Designing a minibinder for a Helicobacter TfoX N-terminal domain-containing protein

The surface that the binder covers on its target, a TfoX N-terminal domain-containing protein from Helicobacter, consists mostly of strands and loops, with aromatic and other nonpolar side chains set among charged ones. The binder has 66 residues, arranged as an opening loop and four helices. All structures and outcomes described here come from computational prediction and assessment of the interface, not from measurement.

Target sequence: MATSKEYKDYVLEQLQECAAGLSEGSNGRLESYTFSARKMFGEYCVYIQDSTSMQKPKALFLLCDECVFLKQYVCLDSLLEHCQKGKPYPGAKEWWIIDIDSKELLQEIITNLAPILCAKNAL

Starting binder sequence: NLEDEGDPMSSREFRRILRELSEVEAMLKIVAIIYRRAKSPEQLEAALEFLREHVFDKKLSDKYNQ

Computed backbone of the complex, before any changes:
């Protein structure tokens, strides 16, 4: 299993475009989110950070075998009820597999999840 | 990663350890490898945090159906 640097760059680009779109529609609160990635065991972990905060980046997605995996956070159960699931590695629980090309889905995910992941010193 | 870019372990090695060892044994082996191979304090911290939060996560396990 492996995820290319090019796929990781594509995922980051999609997320940054999504965040830029949300900023345009808000009073600037969502424009503070930035995304980064780190290579992790031959795959990638994607992080989200509130750039107005002193908080460290928080893990958002795992990219494994050029698929985007998201933990099954309860706050997203209704949104992702129909979502395909899989295991990012042996022994893992099932994670949601996210369609990175769906802009509306990404916006919904970030809107609901980013405040939770970044909450430690948000506001 | 095609070269030595600070990733302590290939996906093949990682998956083999998780498949062949118990959870405790796998954790101990992976942690030992990370300490030996990490290229920077930042890489070490990130890898350990990844294991704790996502592979051997005890605080978030209650949020999943297990």
């Amino acid at each position: 299993m492996a995820t290319s640097k090019e796929y990781k760059d594509y995922v980051l680009e999609q997320l940054q475009e999504c965040a830029a779109g949300l900023s345009e529609g808000s009073n600037g609160r969502l424009e503070s989110y930035t995304f980064s990635a780190r290579k992790m065991f031959g795959e990638y972990c994607v992080y989200i950070q509130d750039s107005t905060s002193m908080q460290k980046p928080k893990a958002l997605f795992l990219l494994c075998d050029e698929c985007v995996f998201l933990k099954q956070y309860v706050c997203l159960d209704s949104l992702l009820e129909h979502c395909q699931k899989g295991k990012p590695y042996p022994g893992a629980k099932e994670w949601w597999i996210i369609d990175i090309d769906s802009k509306e889905l990404l916006q919904e995910i970030i809107t609901n999840l980013a405040p939770i992941l970044c909450a430690k010193n948000a506001l | 990663n095609l070269e030595d870019e600070g990733d302590p372990m290939s996906s093949r090695e990682f998956r083999r350890i998780l498949r062949e060892l118990s959870e405790v044994e796998a954790m101990l082996k992976i942690v030992a490898i990370i300490y030996r191979r990490a290229k920077s304090p930042e890489q070490l911290e990130a890898a350990l945090e990844f294991l704790r939060e996502h592979v051997f996560d005890k605080k978030l396990s209650d949020k999943y159906n297990q």

Every mutation is made in the binder. Each trial is compared with the reference, the best design up to that point, beginning with the starting sequence.

What happens with methionine in place of Arg15 and glutamine in place of Glu45? Predicted affinity decreases sharply. In the reference, Arg15 in helix 1 rests on the target's Pro90, while Glu45 in helix 3 grazes its Lys56. The variant cannot be placed reliably on the target, so its contacts are unknown and neither mutation can be singled out.

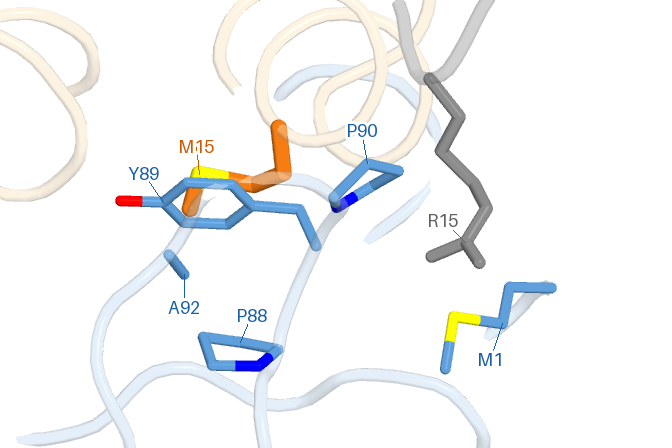
Methionine (orange) in place of Arg15 (gray), overlaid on the reference pose near target residues Pro88, Tyr89 and Pro90 (blue). Only one of the repeated predictions is pictured each time, with dashes for its possible hydrogen bonds; the text goes by what most predictions agree on, which may be fewer bonds.

How does the binder fare with glutamine in place of Ile30 and tyrosine in place of Glu45? It is predicted to bind much more weakly. Ile30, in helix 2, originally lies against the target's Phe41, and again no dependable bound arrangement emerges. A polar amide may suit that ring poorly, but both variants so far also remove Glu45, leaving the cause open.

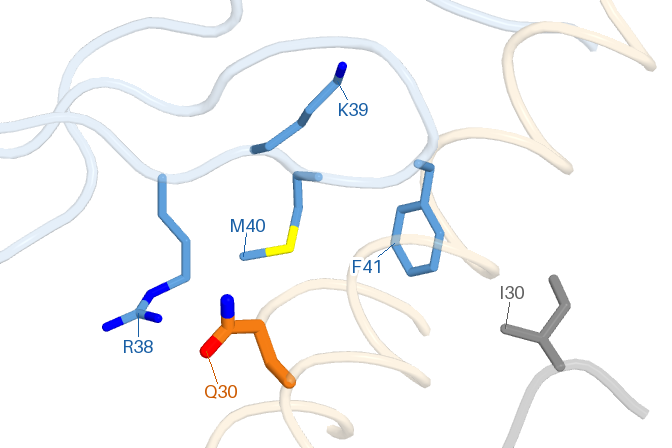
Glutamine in place of Ile30, overlaid on the reference pose near target Met40 and Phe41.

What is the effect of alanine in place of Ser11, in helix 1? It is predicted to be neutral. Hydrogen bonds to the target's Met1 and Glu43 disappear, while a backbone hydrogen bond to its Phe41 and contact with its Gly42 remain. The serine hydroxyl seems dispensable.

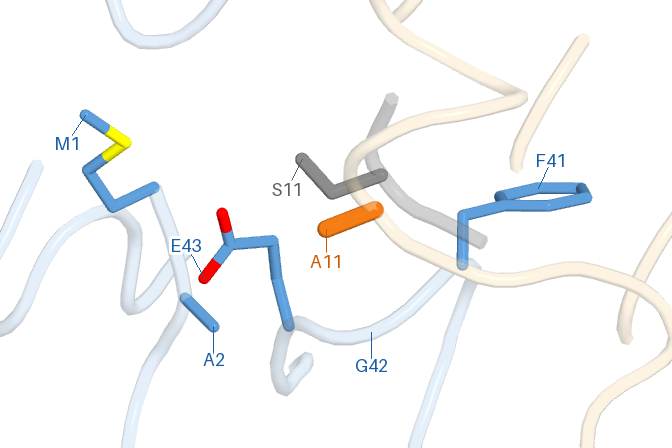
Alanine in place of Ser11, with target Met1, Phe41, Gly42 and Glu43.

What about valine in place of Ile34, in helix 2? Predicted affinity increases, and this variant becomes the reference. Both branched side chains touch the target's Phe41, while the binder's Tyr64 loses contact with target Lys71 and Gln72. The smaller valine may fit the ring more comfortably, though the contacts do not establish this.

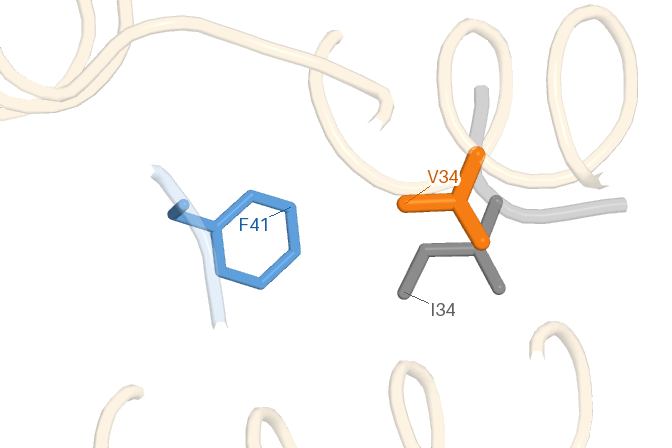
Valine in place of Ile34, beside target Phe41.

What does histidine in place of Ala47, in helix 3, do? The design is predicted to bind more tightly, and His47 is carried forward. Alanine scarcely reaches the target's Met40 and Phe41, whereas histidine settles against both. Its ring probably fills space that a methyl group leaves empty.

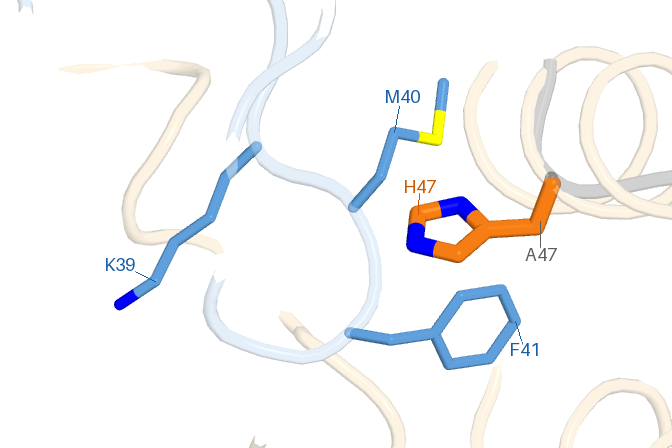
Histidine in place of Ala47, with target Lys39, Met40 and Phe41.

How does tyrosine in place of Lys63 compare? Predicted affinity is about the same, so the reference stays. Neither side chain at this helix 4 position makes lasting contact with the target.

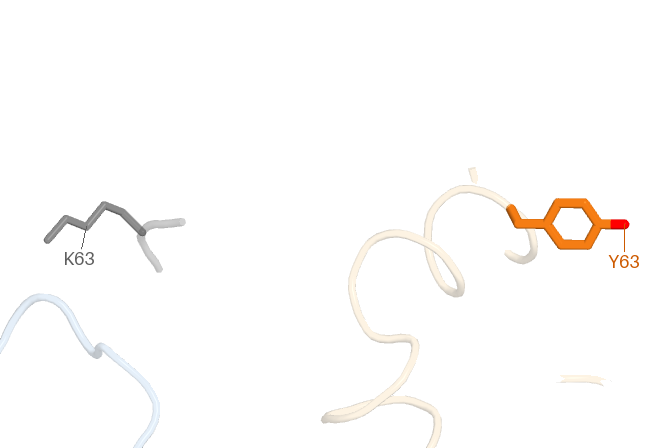
Tyrosine in place of Lys63, with the reference binder overlaid on the new pose and no target residue near enough to show.

What follows from leucine in place of Ile30? The mutation is predicted to be neutral and is not kept. Leucine only brushes the target's Phe41, while the binder's Met9 gains a backbone hydrogen bond with target Gly42. The two changes may offset each other.

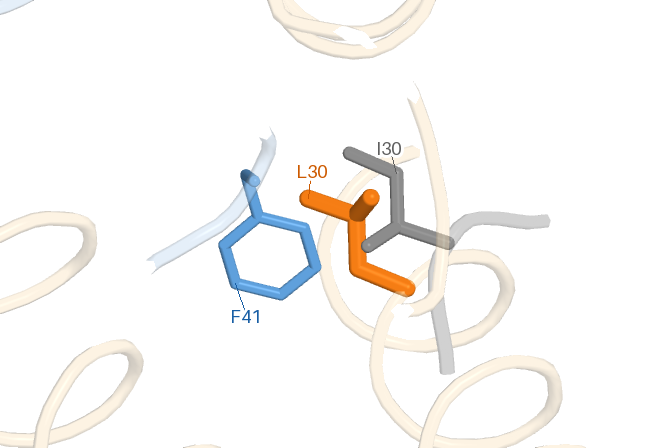
Leucine in place of Ile30, near target Phe41.

With Val34 and His47 present, what does alanine in place of Ser11 do? Predicted affinity again holds steady, and serine stays. Alanine gives up the hydrogen bonds to the target's Met1 and Glu43 but still touches its Ala2 and Gly42 and bonds to its Phe41 backbone. Polar groups can also bond to water, which may explain why the lost bonds matter so little.

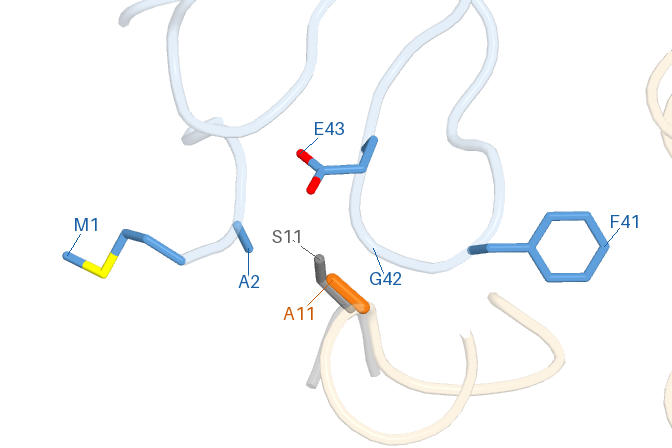
Alanine in place of Ser11, with target Met1, Ala2, Phe41, Gly42 and Glu43.

What comes of aspartate in place of Phe50, in helix 3? It is predicted to be deleterious. Phenylalanine nestles among the target's Met40, Phe41, Cys45 and Leu62. Aspartate keeps only Met40 of these, adding a salt bridge to target Arg38 and a hydrogen bond to target Tyr47. The binder's His47 also loses its packing, although its His54 gains some. The new polar bonds apparently cannot replace a ring covering a nonpolar patch.

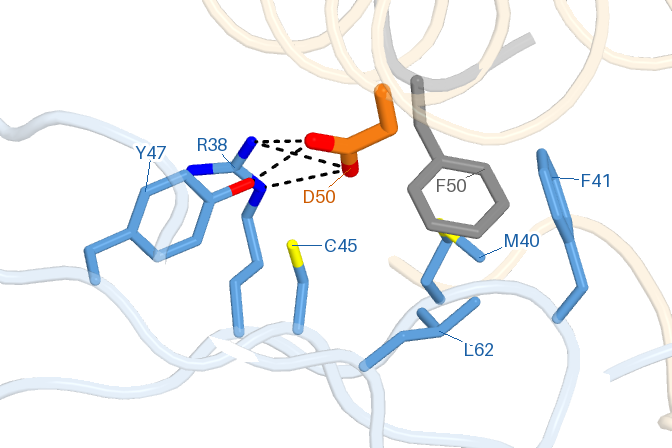
Aspartate in place of Phe50, with target Arg38, Met40, Phe41, Cys45, Tyr47 and Leu62.

What happens with glutamine in place of Glu3 and methionine in place of Ile30? Predicted affinity decreases. The opening loop loses the salt bridge from Glu3 to the target's Lys8, and position 30 loses its hold on the target's Phe41. Neither replacement engages the target steadily, so either loss could contribute.

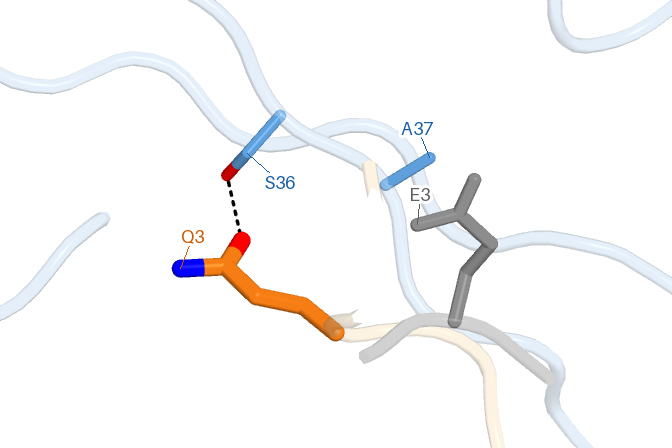
Glutamine in place of Glu3, with the reference binder overlaid on the new pose near target Ser36 and Ala37.

How do isoleucine in place of Asp7 and asparagine in place of Ser11 fare together? The variant is predicted to bind more weakly. Asp7, in the opening loop, touches the target's Lys39 and hydrogen-bonds to its backbone at Phe41 and Gly42. Isoleucine does none of this, and the binder's Pro8 also leaves target Phe41. Asn11 still bonds to target Phe41 and Glu43, making Asp7 the likelier source of the loss, though it is not tested alone.

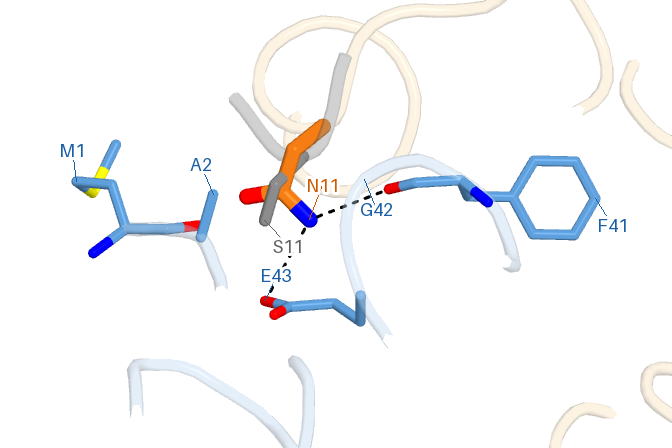
Asparagine in place of Ser11, with target Ala2, Phe41, Gly42 and Glu43.

What about leucine in place of Ala46, in helix 3? Predicted affinity is essentially unchanged, and alanine stays. Both residues lean on the target's Arg38, and the extra bulk finds no new partner.

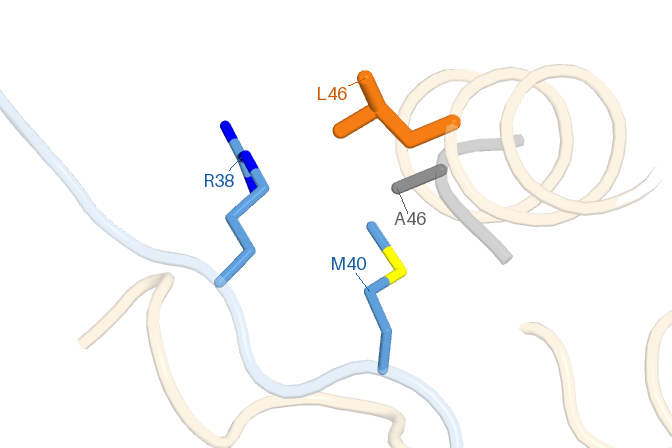
Leucine in place of Ala46, with target Arg38 and Met40.

What is the effect of isoleucine in place of Leu60, in helix 4? This is predicted to be neutral, leaving the reference as it is. Either isomer only skims the target's Lys93, so branching probably matters little here.

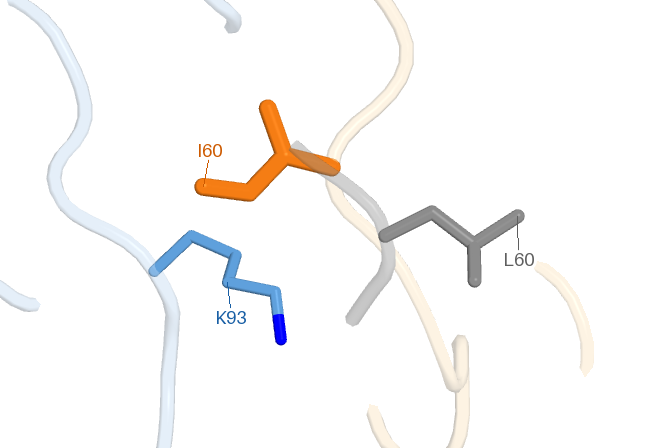
Isoleucine in place of Leu60, near target Lys93.

What does valine in place of Pro8, in the opening loop, do? Predicted affinity increases greatly, making this the new reference. Valine touches the target's Phe41 as proline does, but other contacts shift. The binder's Glu5 gains a salt bridge to target Arg38, its Met9 a backbone hydrogen bond with target Gly42, and its Phe14 contact with target Tyr89, while its Ser11 loses the backbone bond to target Phe41. Proline restricts backbone geometry, so removing it may let the loop settle more favorably.

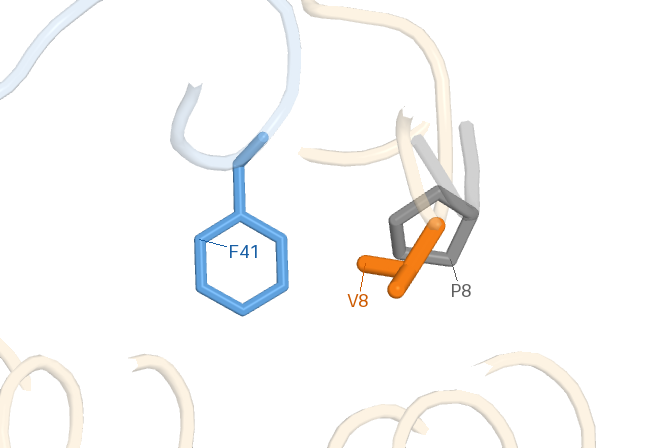
Valine in place of Pro8, beside target Phe41.

How does tryptophan in place of Phe14, in helix 1, compare? The binder is predicted to bind far more weakly. Both rings contact the target's Phe41 and Tyr89, so the contacts alone do not explain the drop. The larger indole may fit this space poorly.

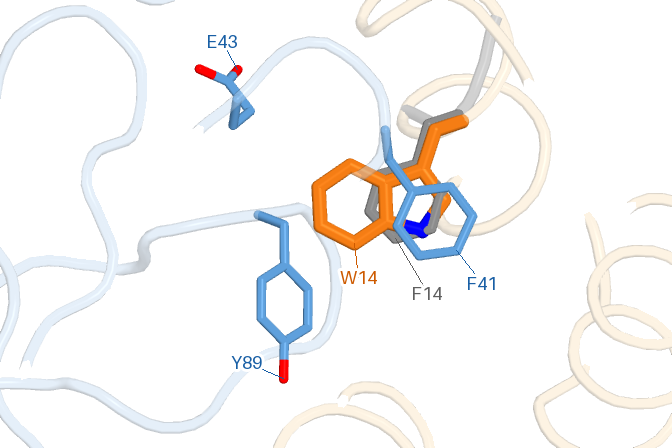
Tryptophan in place of Phe14, with target Phe41, Glu43 and Tyr89.

What follows from phenylalanine in place of Arg15? The mutation is predicted to be deleterious. In the current reference, arginine forms a salt bridge with the target's Glu43 and a hydrogen bond to its Pro88 backbone. Phenylalanine lies against target Glu43, Tyr89 and Pro90 but can make neither bond, and the binder's Phe14 parts from target Tyr89. This site appears to prefer a positively charged hydrogen-bond donor.

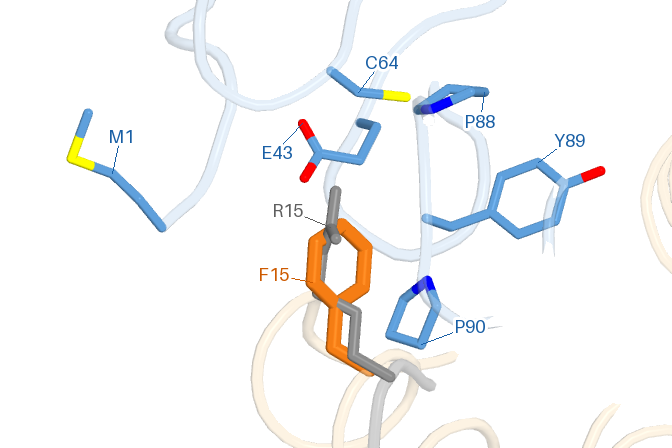
Phenylalanine in place of Arg15, with target Glu43, Pro88, Tyr89 and Pro90.

What happens with asparagine in place of Asp4 and phenylalanine in place of Ser61? The pair is predicted to be beneficial, and both enter the reference. Neither position, in the opening loop and helix 4 respectively, holds a stable target contact before or after. Elsewhere, the binder's Ser11 and Tyr64 lose contacts with target Met1 and Tyr73. The gain is unexplained and cannot be assigned to either mutation.

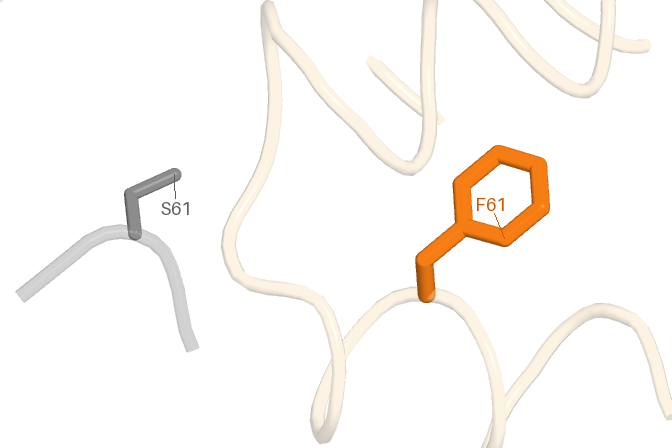
Phenylalanine in place of Ser61, with the reference binder overlaid on the new pose and no target residue near enough to show.

What comes of proline in place of Lys58, in helix 4? Predicted affinity stays level, and lysine is retained. Proline often disturbs helices, but neither residue here steadily meets the target. A new salt bridge between the binder's Glu3 and target Lys8 brings no evident net benefit.

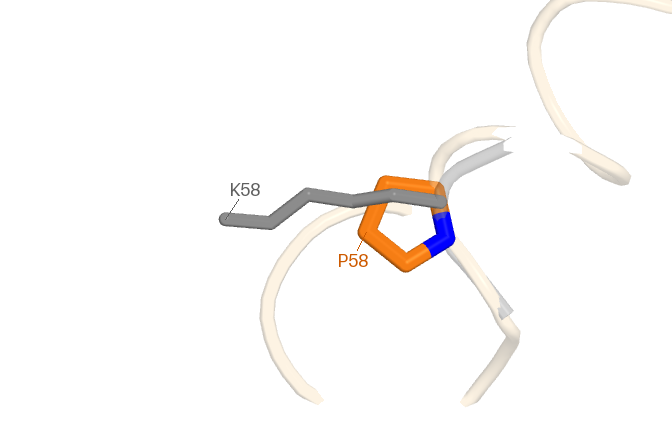
Proline in place of Lys58, with no target residue near enough to show.

How does tyrosine in place of Arg19, in helix 1, fare? The variant is predicted to bind about as tightly and is not adopted. Both side chains rest on the target's Pro90, suggesting that this contact needs no charge. The binder's Arg15 loses a salt bridge to target Asp65 without apparent cost.

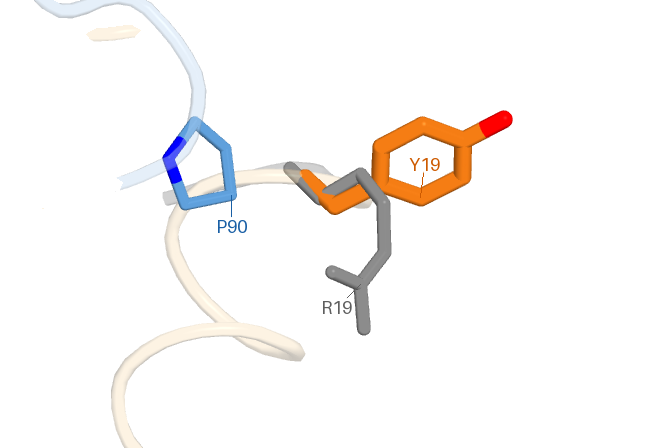
Tyrosine in place of Arg19, beside target Pro90.

The best design of the series has asparagine in place of Asp4, valine in place of both Pro8 and Ile34, histidine in place of Ala47 and phenylalanine in place of Ser61. It is predicted to bind far more tightly than the starting design.

Final binder sequence: NLENEGDVMSSREFRRILRELSEVEAMLKIVAIVYRRAKSPEQLEAHLEFLREHVFDKKLFDKYNQ

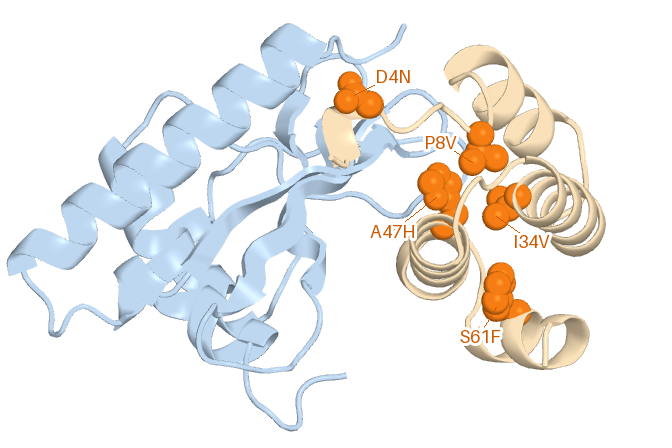
The whole final complex, with the target pale blue, the binder pale orange and side chains that differ from the start as orange spheres.

The predictions favor a binder that surrounds the target's Phe41 and neighboring nonpolar surface with well-sized side chains: phenylalanine at binder positions 14 and 50, histidine at 47, valine at 34, and isoleucine or leucine at 30. In the opening loop they favor valine at 8 and probably aspartate at 7, which bonds to the target's backbone. At binder position 15 they favor arginine, which reaches the target's Glu43 and the loop around its Tyr89. The binder's Leu18, His54 and Val55 also meet that tyrosine, but are untested.

Binder positions 11, 19, 46, 58, 60 and 63 tolerate the single mutations tried. The predictions argue against enlarging Phe14 to tryptophan, putting an acid in place of Phe50, or trading the charge and hydrogen bonds of Arg15 for a nonpolar side chain.